Student: The target is oxidized purine nucleoside triphosphate hydrolase, which breaks down damaged nucleotides. Its site combines strands with loops bearing aromatic residues and histidines.

Target sequence: MNQKLKKLTLIMIVKQAERQVLLGMKKRGFGEGWWNGFGGKVQEGESIAECAKRETQEECGLVMEEYYQIGHMLFEFVGDPVLLDVTVFRCDKYSGAVTESEEMRPKWFSFDEVPFDKMWPDDKLWYPLLFKNQKFKADYLFEGHHKILRENIVHVDQFD

Starting minibinder: SPAEYLKFFTPEQLEEIRYMEMFLGMMYHFGVLDDDDDDDEDDEDIKNMNFEEFVQYIYKLLNQ

In silico complex, binder last:
Amino acid sequence: MNQKLKKLTLIMIVKQAERQVLLGMKKRGFGEGWWNGFGGKVQEGESIAECAKRETQEECGLVMEEYYQIGHMLFEFVGDPVLLDVTVFRCDKYSGAVTESEEMRPKWFSFDEVPFDKMWPDDKLWYPLLFKNQKFKADYLFEGHHKILRENIVHVDQFD
Amino acid sequence: SPAEYLKFFTPEQLEEIRYMEMFLGMMYHFGVLDDDDDDDEDDEDIKNMNFEEFVQYIYKLLNQ
């Protein structure tokens, strides 16, 4: 009843023909050494699309030209009212050159070499769908921050 | 030295602290924790701690 909804937007940049995905490693502070896609906080007067474009350029140097939603994930945590609501976008068309920033070290990974042991524990479960360019919905129940008690991941044709 | 505090935790405990750090880091990065604070705790700037500093911080909280 007393859920705390927290919304995130996650951007996954993919070169399908080369079978590579671009990830960023946080270089300092909390999360240092962990890999993920890109994203951040929407600023005042900024649309979600403008935020996604700005954050991608700031974090890895690329300018997104086209993107679309590929996933929607819900995360619940035992004993915690937080509900994480994650919208995942995929970007296949961009310009510019991958550039390291003060905060982030971007790197292309082969689909077969993604460093799942340095990422959220659920990533290994949905990345296969991302790599097939299949739209998906997922929900997870975590105990703590790494143990998944329940997961449900399904392919969908569209998002509502 | 913050590294000296690693010895006070089992490997299993350190693993949980590491995932907690990762979780908090993602929440700060994506801006979701800005909605959730009713705090006066600008004194420490804990979000900029590295792992060893975070372990030290946890130890001190548990032993105060």

Tutor: All structures and binding changes here are predictions, not measurements. The binder's second helix supplies most of the interface. Both chains have a Phe30, so keep them distinct.

Student: What does the binder mutation Glu21→Met do, in that helix?

Tutor: Predicted affinity is about unchanged, so Glu21 stays. Either side chain rests against target Phe30, suggesting that extra hydrophobicity alone adds little.

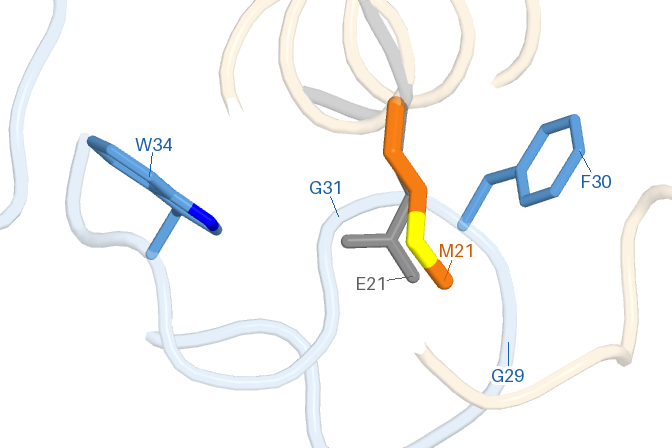
Glu21→Met near target Phe30, Gly31 and Trp34, with the old side chain gray, the new one orange and target residues blue. In every panel, a dashed line is a polar contact in that particular model; the text follows the consensus of the predictions, so the two can differ.

Student: And Glu21→His?

Tutor: It is predicted to improve binding and is carried forward. Histidine keeps the contact with target Phe30 and adds hydrogen bonds to the target's Gly31 backbone, which probably anchor the helix to this loop.

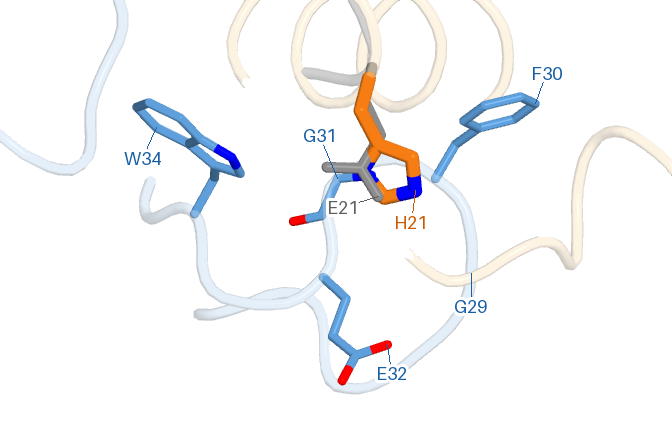
Glu21→His beside target Phe30, Gly31 and Glu32.

Student: What about Phe54→Trp, in the fourth helix?

Tutor: Binding is expected to stay similar, so the mutation is set aside. The larger ring meets target Phe30 just as the smaller one does.

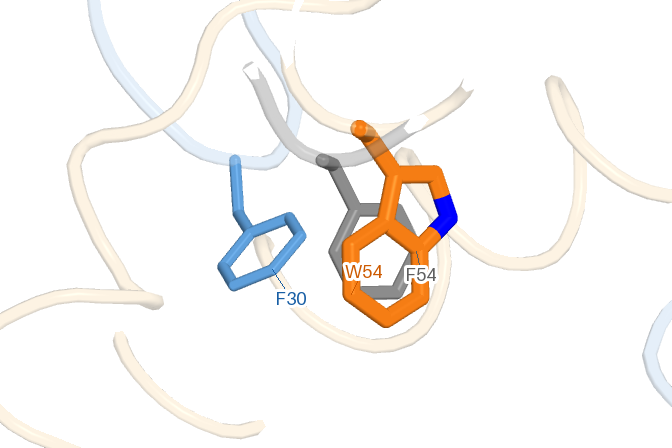
Phe54→Trp beside target Phe30.

Student: Asp39→Glu?

Tutor: Predicted affinity holds level, and Asp39 remains. Neither acid makes lasting contact with the target from this binder loop.

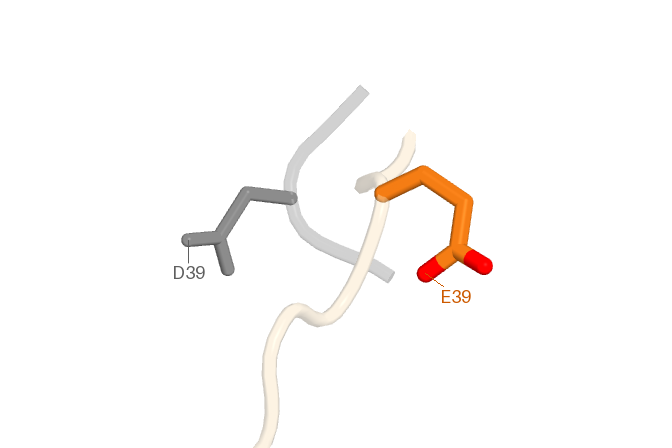
Asp39→Glu, with no target residue near enough to draw.

Student: How does Phe23→Ile fare?

Tutor: This mutant is predicted to bind more weakly and is dropped. Binder Phe23 lies against target Phe77, Trp120 and His145. The shorter, branched isoleucine loses Phe77, and binder Met27 loses target Leu84, suggesting that this hydrophobic patch is less well filled.

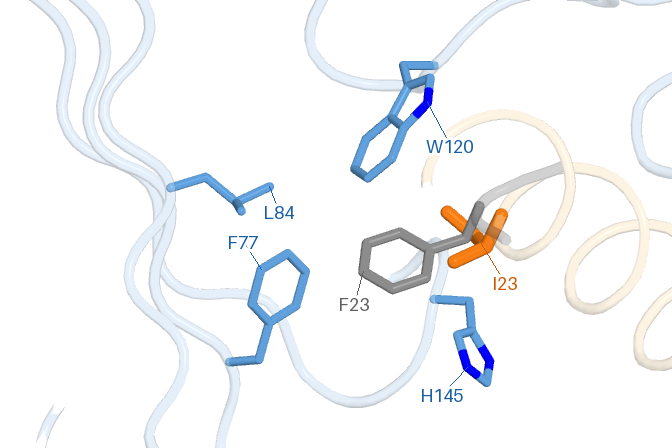
Phe23→Ile among target Phe77, Leu84, Trp120 and His145.

Student: What happens with Tyr19→Leu/His21→Glu/Asp34→Phe/Lys47→Tyr?

Tutor: Predicted affinity decreases sharply, so none is kept. Binder position 19 loses target Trp34, and position 21 loses its hydrogen bonds to target Gly31. Position 34 has no stable target contact either way, while 47 keeps its hold on target Phe30. The first two mutations are plausible causes, but contacts also shift elsewhere and the blame cannot be divided.

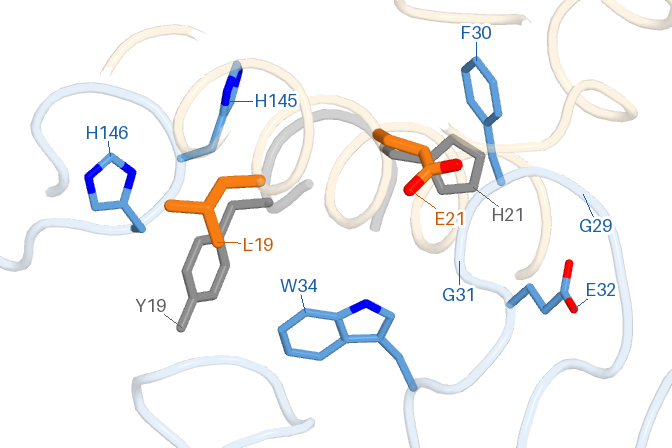
His21→Glu and Tyr19→Leu near target Phe30, Gly31, Trp34 and His146.

Student: And Met20→Gln?

Tutor: It is expected to make little difference, so Met20 stays. Glutamine is similar in length and also leans on target His145. Binder Glu15 and Tyr19 gain contacts without evident benefit.

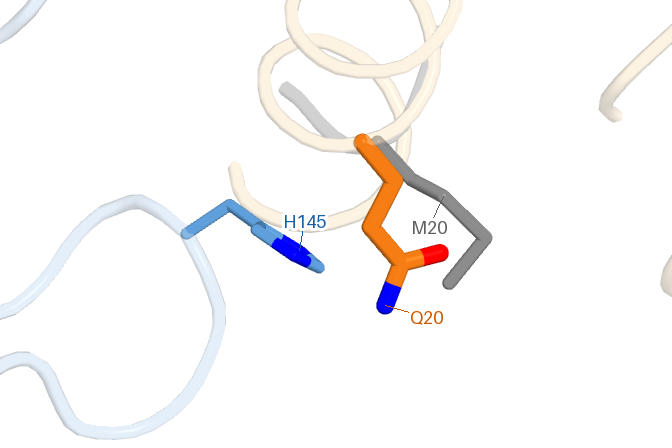
Met20→Gln beside target His145.

Student: What of Tyr19→Asp/Asp34→Gly/Asp35→Phe/Met49→Gln?

Tutor: The combination is predicted to impair binding and is discarded. Binder positions 34 and 35 remain without stable target contacts, and 49 keeps its backbone hydrogen bond to target Phe30. The small aspartate at 19 no longer reaches target Trp34, a possible cause that this mutant does not isolate.

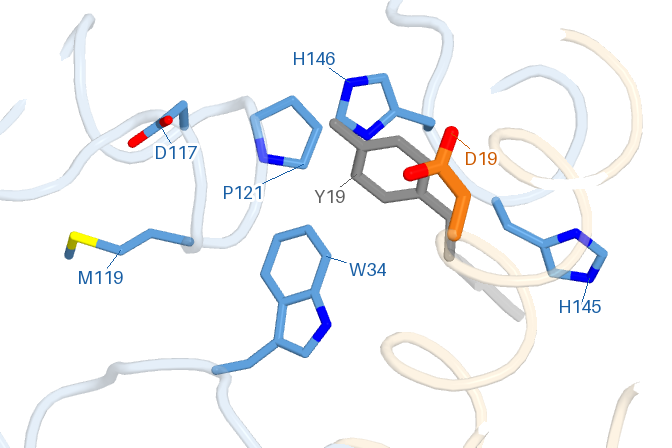
Tyr19→Asp near target Trp34, Pro121, His145 and His146.

Student: And Lys7→Pro/Ile17→Leu/Asp34→Gly/Phe54→Trp?

Tutor: Predicted affinity increases, making this the best design so far. Of these positions, only 54 steadily touches the target, still at Phe30, and Phe54→Trp alone looks neutral. Elsewhere, binder Glu16 gains hydrogen bonds to target His145 and His146, while binder Arg18 leaves target Trp34. The helix may sit differently, but no single mutation can take the credit.

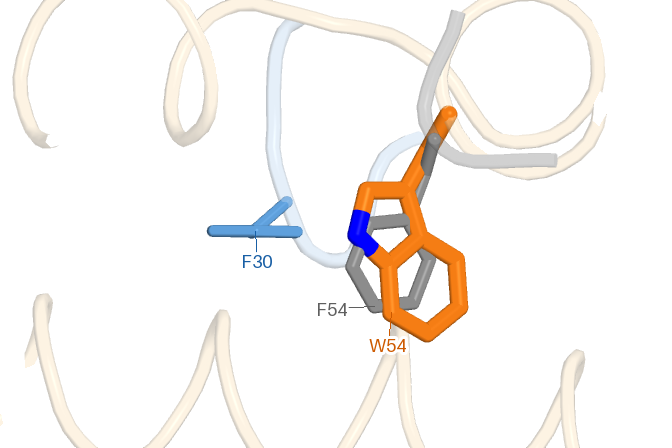
Phe54→Trp, from the combined mutant, beside target Phe30.

Student: What does Glu16→Arg do?

Tutor: It is expected to hurt, so Glu16 stays. Glutamate fits against target Gly144, His145 and His146 and hydrogen-bonds to both histidines. Arginine merely rests on His146. Its side chain donates hydrogen bonds where this loop seems to favor an acceptor.

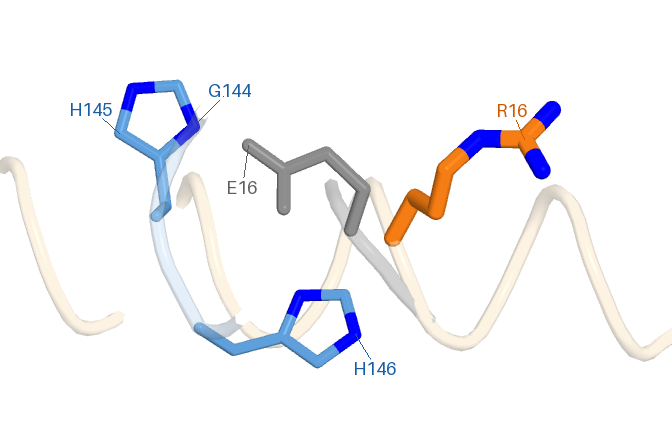
Glu16→Arg beside target Gly144, His145 and His146.

Student: How about Tyr19→Gln on its own?

Tutor: The mutant is predicted to bind more weakly, and tyrosine is retained. Glutamine still reaches target Trp34 and His146 but loses Pro121 and His145, and binder Glu16 loses part of its grip on that loop. Tyrosine's broad ring apparently bridges these surfaces, which also fits both combinations that replace it.

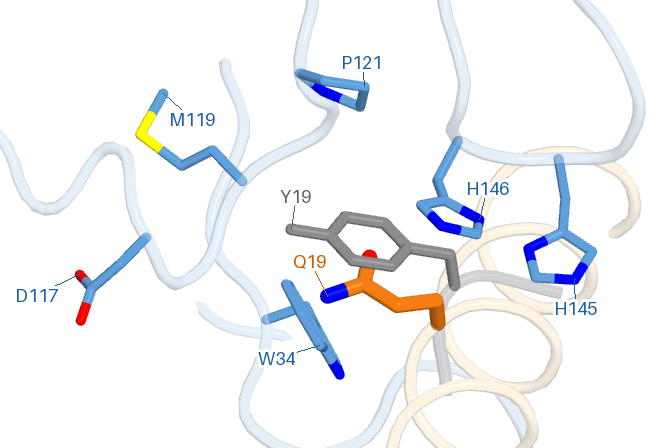
Tyr19→Gln near target Trp34, Pro121, His145 and His146.

Student: And the binder's own Phe30→Tyr?

Tutor: Predicted binding is much the same, so phenylalanine stays. Tyrosine keeps target Leu8, Gly39 and Gly40 but loses Leu10 and a backbone hydrogen bond to Lys41. The remaining ring contacts may suffice.

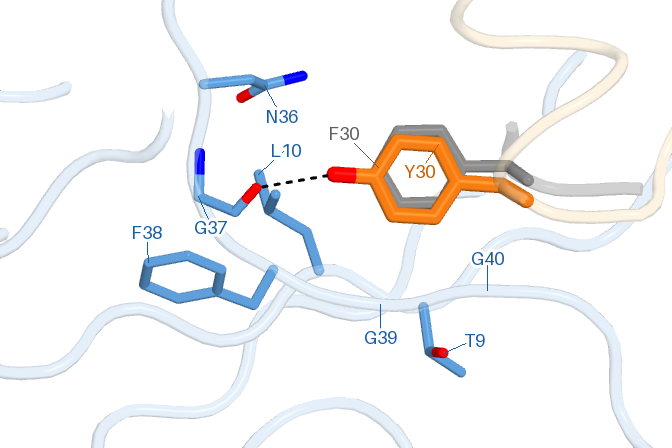
Binder Phe30→Tyr near target Leu10, Phe38, Gly39 and Gly40.

Student: What about His21→Lys?

Tutor: Predicted affinity decreases, so His21 remains. Lysine still touches target Phe30, but hydrogen-bonds to the backbone of target Gly29 and Phe30 instead of Gly31. Binder Lys47 also stops packing against target Phe30. Which backbone groups are engaged seems to matter, and flexible lysine may be costlier to hold still.

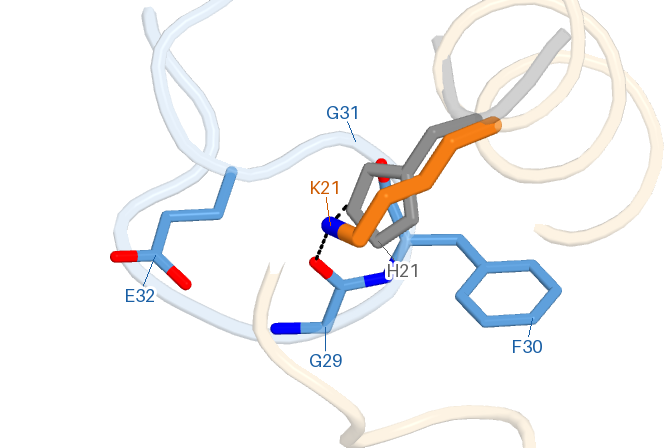
His21→Lys beside target Gly29, Phe30 and Gly31.

Student: Asn48→Lys?

Tutor: No real change in binding is predicted, and it is left out. Either residue only grazes target Gly29 from a binder loop, so the new charge has no obvious partner.

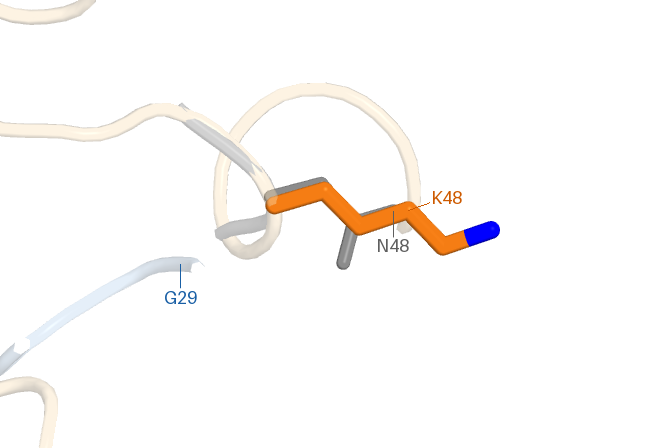
Asn48→Lys near target Gly29.

Student: How does His29→Ile fare?

Tutor: Predicted affinity stays about level, so His29 is kept. Isoleucine gives up hydrogen bonds to target Glu59 and the Gly39 backbone, and settles against target Lys26 and Met104. That nonpolar contact, with small gains elsewhere, may offset the loss.

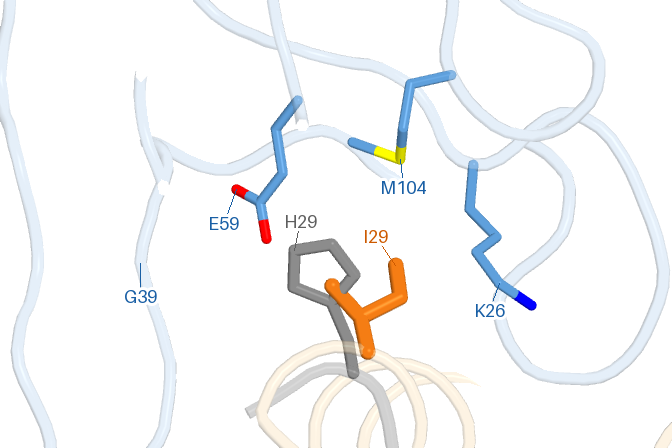
His29→Ile among target Lys26, Gly39, Glu59 and Met104.

Student: And Met26→Ser?

Tutor: This mutant is predicted to bind more tightly and becomes the best design so far. Methionine only lies against target Trp120, whereas serine also hydrogen-bonds to it. Binder Met27 now reaches Trp120 too, and binder Glu12 bonds to target His146. The small hydroxyl side chain may satisfy the indole NH while making room for its neighbor.

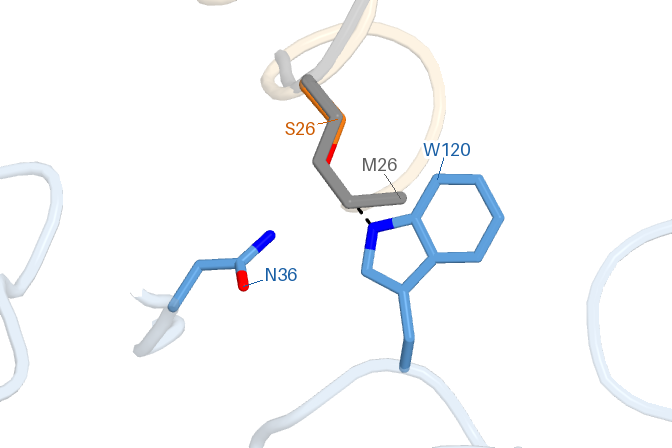
Met26→Ser beside target Asn36 and Trp120.

Student: What does Phe23→Leu do?

Tutor: It is predicted to impair binding and is not kept. Leucine retains target Phe77 and Trp120 but loses His145, and binder Glu12 and Glu16 lose contacts along that loop. A new salt bridge from binder Asp35 to target Lys41 apparently cannot compensate. Like isoleucine, leucine seems too small to span the patch.

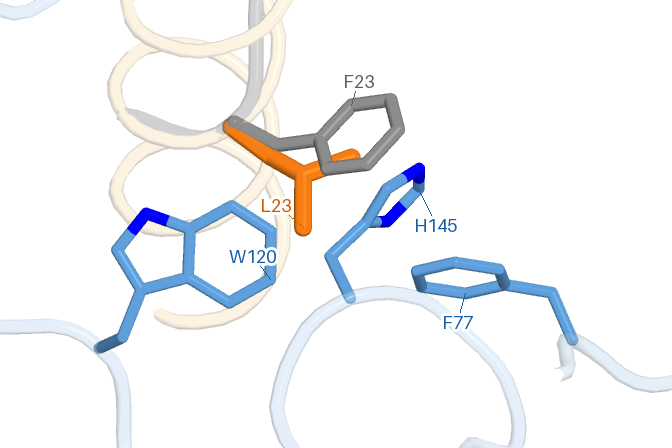
Phe23→Leu among target Phe77, Trp120 and His145.

Student: And His21→Lys with Ser26 in place?

Tutor: It is again expected to hurt, so histidine stays. Lysine makes the same trade of target Gly31 for the Gly29 and Phe30 backbone, supporting the idea that the Gly31 bonds matter.

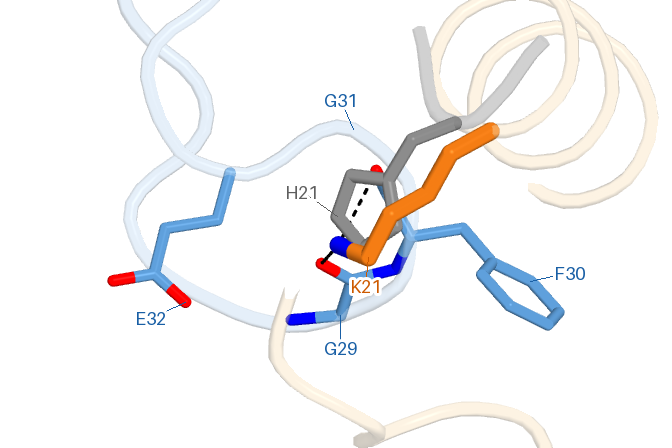
His21→Lys in the Ser26 binder, beside target Gly29, Phe30 and Gly31.

Student: Which design is best overall?

Tutor: The one carrying Lys7→Pro/Ile17→Leu/Glu21→His/Met26→Ser/Asp34→Gly/Phe54→Trp. It is predicted to bind far more tightly than the starting design, and its interface is modelled with confidence.

Final sequence: SPAEYLPFFTPEQLEELRYMHMFLGSMYHFGVLGDDDDDDEDDEDIKNMNFEEWVQYIYKLLNQ

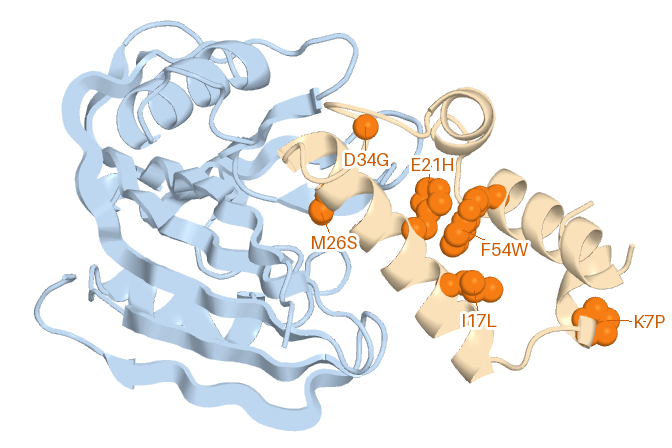
The final complex, with the target pale blue, the binder pale orange and side chains that differ from the start as orange spheres.

Student: What does this target want from a binder?

Tutor: The predictions favor a helix that combines broad aromatic rings with well-placed hydrogen bonds. Binder Tyr19 spans target Trp34, Pro121, His145 and His146, and binder Phe23 spans target Phe77, Trp120 and His145. The favored polar residues are Glu16 for the target's histidine pair, His21 for its Gly31 backbone and a small Ser26 for its Trp120. Binder Leu24, Tyr28, Ile46 and an aromatic residue at 54 surround target Phe30, though the first three are untested.

The predictions argue against smaller side chains at binder position 19, aliphatic replacements at 23, arginine at 16, and glutamate, methionine or lysine in place of His21. Positions 20, 29 and 30 tolerate the alternatives tried, and the single loop mutations at 39 and 48 offer no predicted gain.